The target is a PepSY domain-containing protein from Macrococcus.

Target sequence: MNKKWWIGSSIVVAALVAGYLFSRRYRLMNPELLLEDMKKKFNGVESSFIVYTPERYKKFGVETQVYRGGVTTNFDNYKEEFEFIVDAYTGQLIDCVEMTHEN

Starting nanobody, numbered sequentially along the chain: QVQLQESGGGLVQAGGSLRLSCAASGRTSSLLVMGWFRQAPGKEREFVAAVSRIDGITYYADSVKGRFTISRDNAKNTVFLQMNSLKPEDTAVYYCAGGKRMSDVRNPDDYDYWGKGTQVTVSS

Structure prediction before any mutation:
């Protein structure tokens, strides 16, 4: 193998890396499927929503894209509202907060 | 609106085991995370372990990883901390905590409800 072969191999590797990084942008999970998965984790779901447009999210110096959504439940004589953030690439729950409605 | 009650503390020899329990009552459907913190005399309260109700993921402080196991029984709204291979430095008051937010489960300021604590003493 000579010098020209090594140059060609480097270009191919660079192209594969670039193609891999680009294709990761097309691997966002379907927000409807993520919402259905989230609803299964709650009891007595009355309503739910998810924002289909992913948004940029940065925490602890790490950047990703996320979907925001919410679930309203009526269970065991309590009505609760939850808002959540899931990673758009992995579906992992990043944040979930019970919204306080004391009255 | 949520009450937390710890149990299972006591005196144990180094190398021994204890199992702490924390029973939640009241508006328990609002709890998204339950965890354990501990405080030794003269030290800051430190994170020990937590578990998320929503995804079941568990979190551990590095100092207890491999020795302590957190688990839960959703039917009873109870969280357990199995503490094995106990060391004298594990001696502390252990507090159960519950939160309506899970974004930083290691931060005590993110928890909304606290138990009164149970003493764990590990003798040499």
């Amino acid at each position: 193998m000579n010098k020209k072969w090594w140059i060609g191999s480097s270009i191919v590797v660079a192209a594969l890396v670039a193609g891999y990084l680009f294709s990761r942008r097309y691997r966002l999970m379907n927000p409807e499927l993520l919402l259905e998965d989230m609803k299964k984790k709650f009891n007595g779901v009355e309503s739910s929503f998810i924002v289909y447009t992913p948004e940029r999210y940065k925490k602890f110096g790490v950047e990703t894209q996320v979907y925001r959504g919410g679930v309203t439940t009526n269970f065991d004589n309590y009505k609760e509202e939850f808002e959540f953030i899931v990673d758009a690439y992995t579906g992992q729950l990043i944040d979930c907060v019970e919204m306080t409605h004391e009255n | 609106q949520v009450q937390l009650q710890e149990s299972g503390g006591g005196l144990v020899q180094a190398g021994g085991s204890l199992r702490l329990s924390c029973a939640a009552s009241g508006r328990t459907s609002s709890l998204l995370v339950m965890g354990w913190f501990r405080q030794a005399p003269g030290k800051e309260r430190e994170f020990v372990a937590a578990v998320s109700r929503i995804d079941g993921i568990t979190y551990y402080a590095d100092s207890v990883k491999g020795r302590f196991t957190i688990s839960r029984d959703n039917a009873k709204n109870t969280v357990f901390l199995q503490m094995n291979s106990l060391k004298p430095e594990d001696t502390a008051v252990y507090y159960c905590a519950g939160g309506k937010r899970m974004s930083d489960v290691r931060n005590p300021d993110d928890y909304d409800y606290w138990g009164k604590g149970t003493q764990v003493t590990v003798s040499s």

All structures and binding outcomes here are computed predictions, and none has been checked by experiment.

Step 1 makes R101->L and M102->F in CDR3 of the starting nanobody. R101 rests against target V97, while M102 touches target L93 and C96 and pairs backbones with C96. The variant ranks far worse than the parent sequence, meaning the best design so far. No reliable pose emerges. Phenylalanine may be too bulky beside the paired backbones, but either substitution could be responsible.

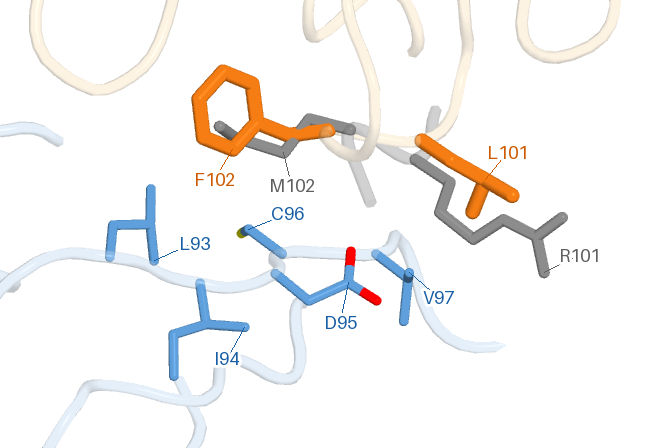
R101->L and M102->F near target L93, C96 and V97, with old side chains gray, new ones orange and target residues blue. The close-ups each come from a single predicted structure, whose polar contacts are dashed; the text goes by what most predictions agree on, which may be fewer bonds.

Step 2 tries I54->D in CDR2, where isoleucine sits against target M38, K41, F42 and L93. Predicted binding is far weaker, and the complex has no dependable pose. A carboxylate probably pays too much to shed its water in this largely hydrophobic patch, even with a lysine nearby.

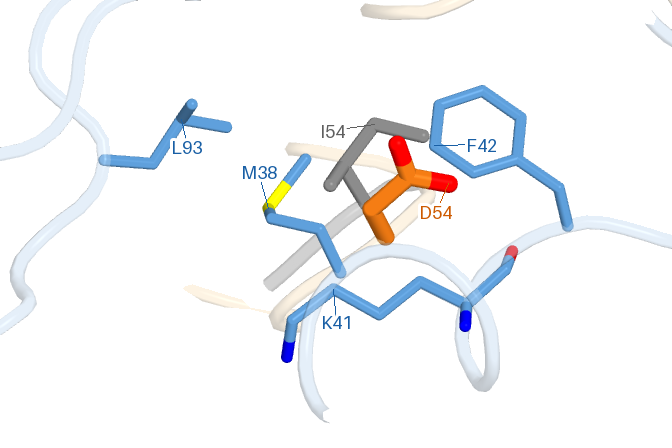
I54->D, laid onto the earlier design's pose, with target M38, K41, F42 and L93.

Step 3 combines R53->F and I54->T. R53 only grazes target K41, F42 and F82, while I54 occupies the hydrophobic patch. The pair ranks far worse, again without a settled pose. A smaller, more polar residue at 54 plausibly covers the patch poorly, though the phenylalanine may contribute.

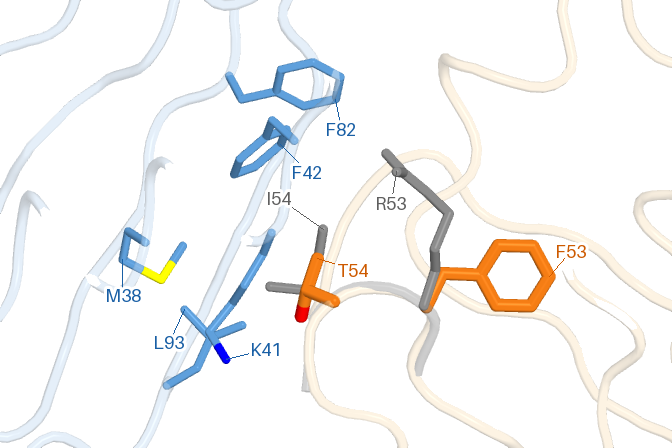
R53->F and I54->T, laid onto the earlier design's pose, with target M38, K41, F42, F82 and L93.

Step 4 makes R27->Y in CDR1. The arginine lies against target Y78 and E80, forms a salt bridge with E80 and hydrogen bonds to the K79 backbone. The substitution is expected to reduce affinity sharply. No convincing pose remains, which suggests that the loop depends here on polar links that tyrosine cannot reproduce.

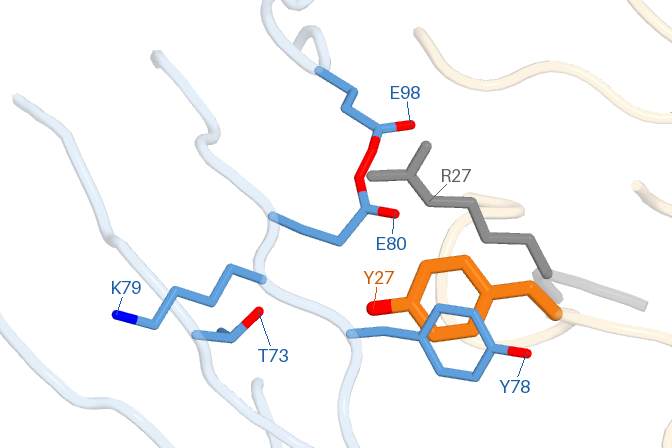
R27->Y beside target Y78, K79 and E80.

Step 5 pairs S29->N with M102->T. S29 hydrogen bonds to target E80, and M102 lies along target L93 and C96. This variant ranks better and becomes the parent sequence. N29 now bonds to the target's N43 backbone, while T102 keeps the backbone pairing with C96 and adds a side-chain hydrogen bond to that backbone. Binder R53 reaches the target's K41 backbone and binder R101 and S103 engage D95, although R27 releases K79. The richer polar network may explain the gain, which cannot be assigned to either substitution alone.

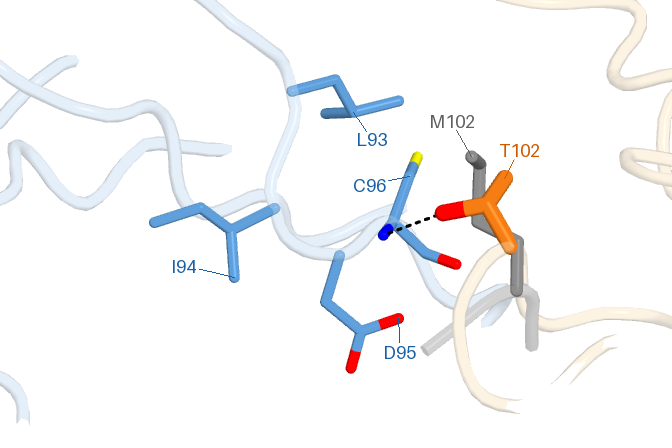
M102->T alongside target L93, D95 and C96.

Step 6 tests N29->K and S30->N. N29 holds the target's N43 backbone, and S30 touches target E98. Predicted binding is much weaker, with no trustworthy pose. Lysine may be too long to replace the amide's hydrogen bond, but the effect of N30 is not separated.

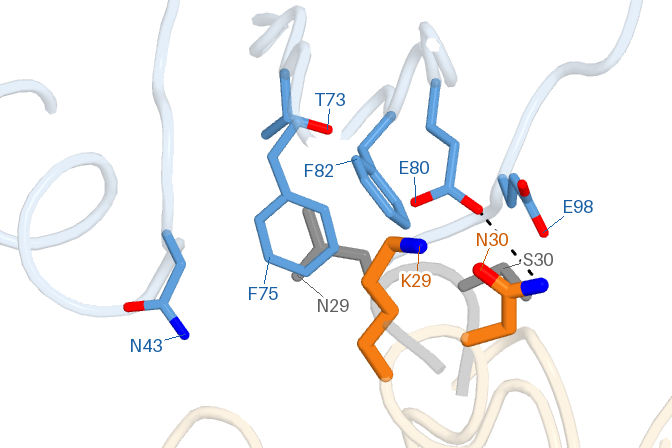
N29->K and S30->N with target N43, E80 and E98.

Step 7 makes L31->V, at a CDR1 position with no persistent target contact. The design ranks better, so V31 is carried forward. Valine makes no lasting contact either, leaving the gain unexplained; an effect on loop shape is possible.

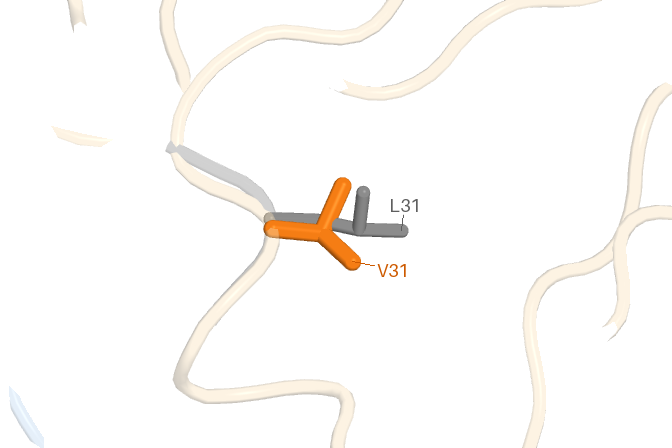
L31->V, with no target residue close enough to draw.

Step 8 introduces G26->H, S52->N, I54->L and V105->Y. G26 brushes target Y78, and S52 and V105 have no regular target contact. I54 covers its patch and bonds through its backbone to target K41. Together the substitutions are expected to enhance affinity, and all four enter the parent sequence. H26 rests against Y78, N52 skims L93, and Y105 stays off the target. L54 keeps the K41 bond and touches K41, F42, L93 and C96, giving up M38. Binder R27 moves from Y78 to F75 and loses its salt bridges to E80 and E98, while binder N29 settles against F42 and F82. Closer contact with the aromatic rings may be the benefit, but no single substitution can be credited.

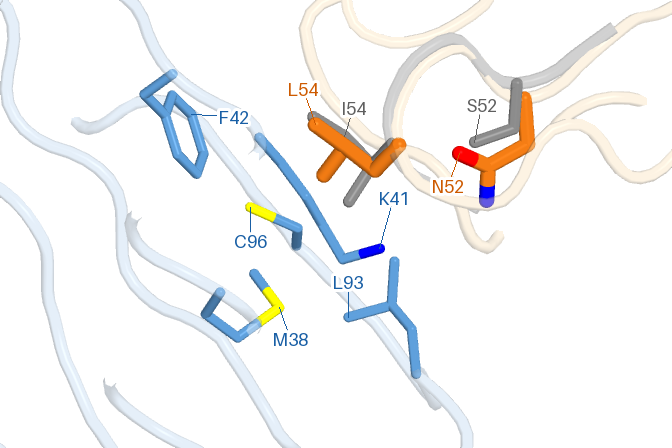
I54->L and S52->N near target M38, K41, F42, L93 and C96.

Step 9 makes N29->S and T102->I. N29 nestles among target F42, N43 and F82, hydrogen bonding to T73 and the N43 backbone. T102 bonds to target D95 and the C96 backbone. The result ranks far worse. S29 bonds to E80 instead, and binder R53 loses K41. I102 keeps the backbone pairing and touches L93, D95 and C96, but has no hydroxyl to offer. The added nonpolar contact apparently cannot make up for the hydrogen bonds lost at the two positions.

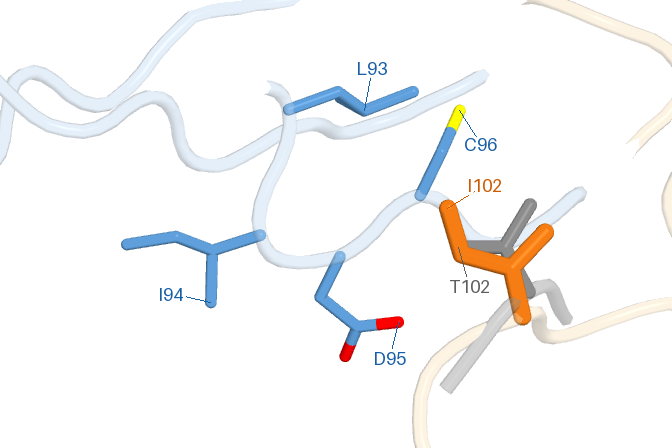
T102->I alongside target L93, D95 and C96.

Step 10 tries S30->Y, replacing a serine that hydrogen bonds to target E98. The ranking is essentially unchanged, and the parent sequence stays. Y30 lies against F82 and E98, and binder K100 gains a salt bridge to E98. These contacts may roughly offset the lost bond.

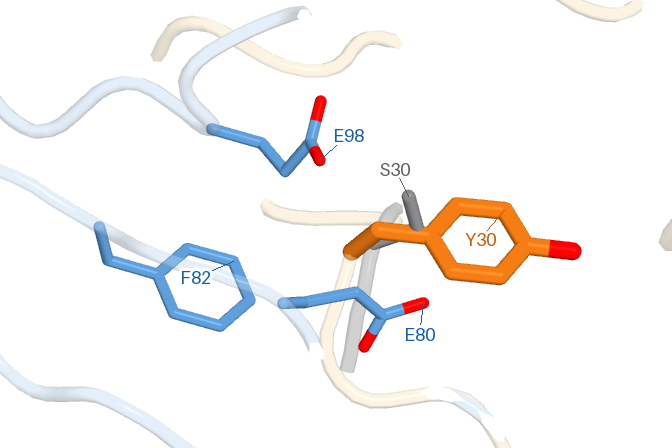
S30->Y near target F82 and E98.

Step 11 makes H26->G and N29->G, removing the ring against target Y78 and the amide bonded to target N43 and T73. Predicted binding is about the same, and neither substitution is kept. The glycines make only glancing contacts, and binder R53 releases K41. However, binder R27 returns from F75 to Y78 and restores its E80 salt bridge, which may compensate.

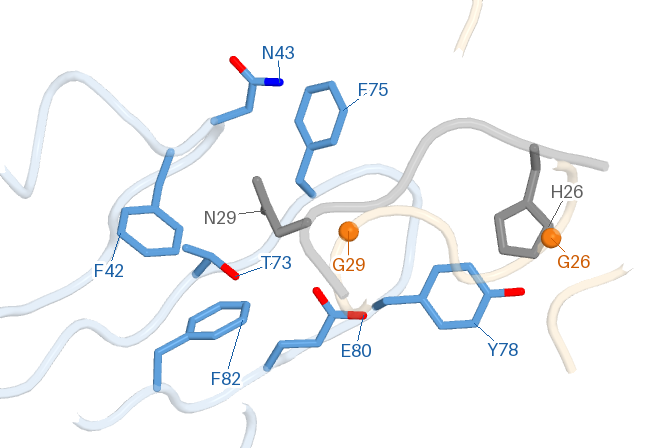
H26->G and N29->G with target F42, N43, T73, Y78 and F82.

Step 12 combines T28->R, L32->M, K100->D and S103->E. T28 hydrogen bonds to target E80, and L32 touches target F82, C96 and V97. K100 pairs backbones with target E98, and S103 bonds to target D95. The combination is expected to reduce affinity greatly and yields no reliable pose. Placing acids beside E98 and D95 probably causes repulsion, though the CDR1 changes could also matter.

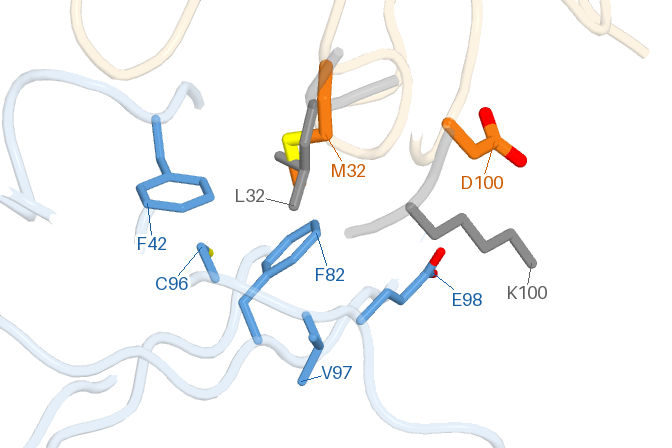
L32->M and K100->D near target F82, C96, V97 and E98.

Step 13 makes N29->G alone, removing the side chain held among target F42, N43, T73 and F82. It ranks worse. G29 only skims E80 and F82, binder R53 loses K41, and new contacts from binder S30 and K100 do not appear to compensate. Unlike in step 11, H26 remains and R27 does not regain E80. This suggests that N29 is valuable and that glycine at 26 can cushion its loss by letting the loop rearrange.

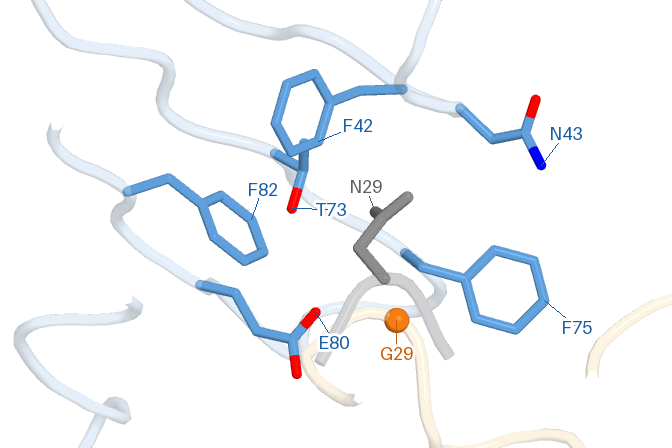
N29->G with target F42, N43, T73 and F82.

Step 14 tests H26->G, R53->L, I57->N and P108->E. H26 touches target Y78, R53 bonds to the target's K41 backbone, I57 grazes target Q92, and P108 has no lasting contact. The variant ranks about level and is not adopted. G26 barely reaches Y78, and the other new residues make no steady contact. Binder N29 leaves F42 and F82, but binder R27 again recovers Y78 and the E80 salt bridge, possibly balancing the losses.

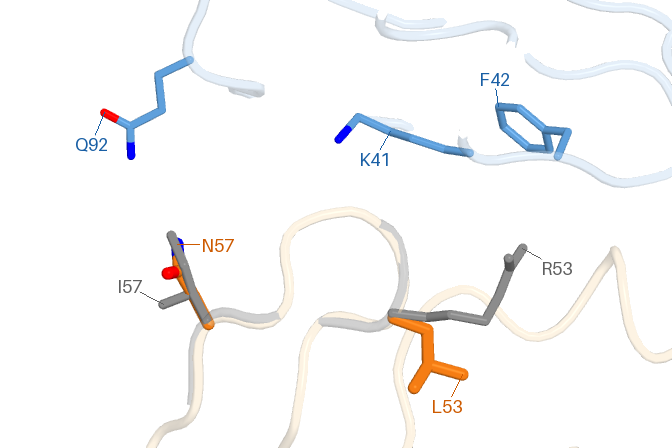
R53->L and I57->N near target K41, F42 and Q92.

Step 15 makes N29->R and S30->R, replacing the residues bonded to target N43 and T73 and to target E98, respectively. Predicted binding is far weaker. Both arginines form salt bridges with E80, with R29 against F75 and R30 against E98. Yet the N29 hydrogen bonds disappear, and binder R27 and R53 lose F75 and K41. Exposed charge pairs seem a poor substitute for the closely fitted amide.

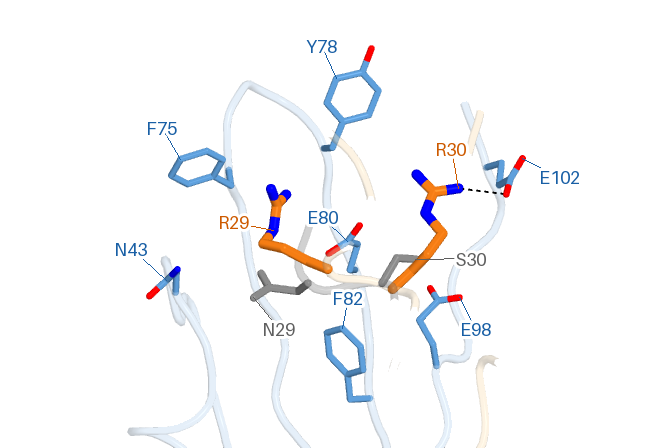
N29->R and S30->R with target N43, F75, E80 and E98.

Step 16 makes R27->Y, with the arginine now resting against target F75. The ranking hardly moves, so R27 stays. Tyrosine touches F75 and N43. The contrast with step 4 probably arises because the arginine no longer supplies polar links for the substitution to break.

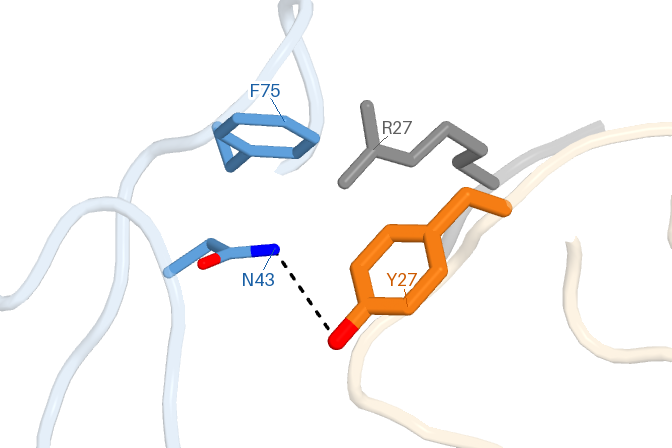
R27->Y beside target N43 and F75.

The best design is the parent sequence from step 8, carrying G26->H, S29->N, L31->V, S52->N, I54->L, M102->T and V105->Y. It ranks far better than the starting nanobody, and its interface is predicted with confidence.

Final sequence: QVQLQESGGGLVQAGGSLRLSCAASHRTNSVLVMGWFRQAPGKEREFVAAVNRLDGITYYADSVKGRFTISRDNAKNTVFLQMNSLKPEDTAVYYCAGGKRTSDYRNPDDYDYWGKGTQVTVSS

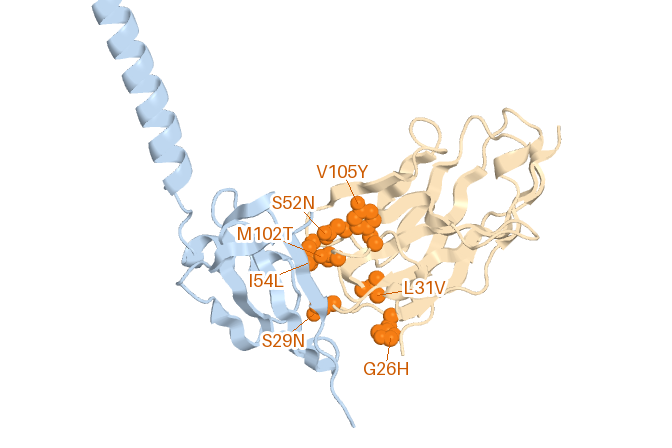
The whole final complex, with the target pale blue, the binder pale orange and side chains that differ from the start as orange spheres.

The predictions favor a binder whose CDR3 runs along the target's D95 to E98 strand, with backbone bonds from positions 100, 102 and 103. Small hydroxyl side chains at 102 and 103 suit this edge, and basic residues at 100 and 101 complement its acids. Position 54 favors an aliphatic side chain against target F42 and L93, while L32 covers target F82, C96 and V97. In CDR1, the preferred residues are asparagine at 29, bonding to target N43 and T73, and valine at 31, for reasons the contacts do not show. Position 30 tolerates serine or tyrosine, and position 27 needs arginine mainly when it bridges to target E80.

The predictions argue most directly against aspartate at 54 and against removing N29 without compensation. With less certainty, because they appear only in combinations, they also disfavor threonine at 54, long basic residues at 29, phenylalanine or isoleucine at 102, and acids facing target D95 and E98.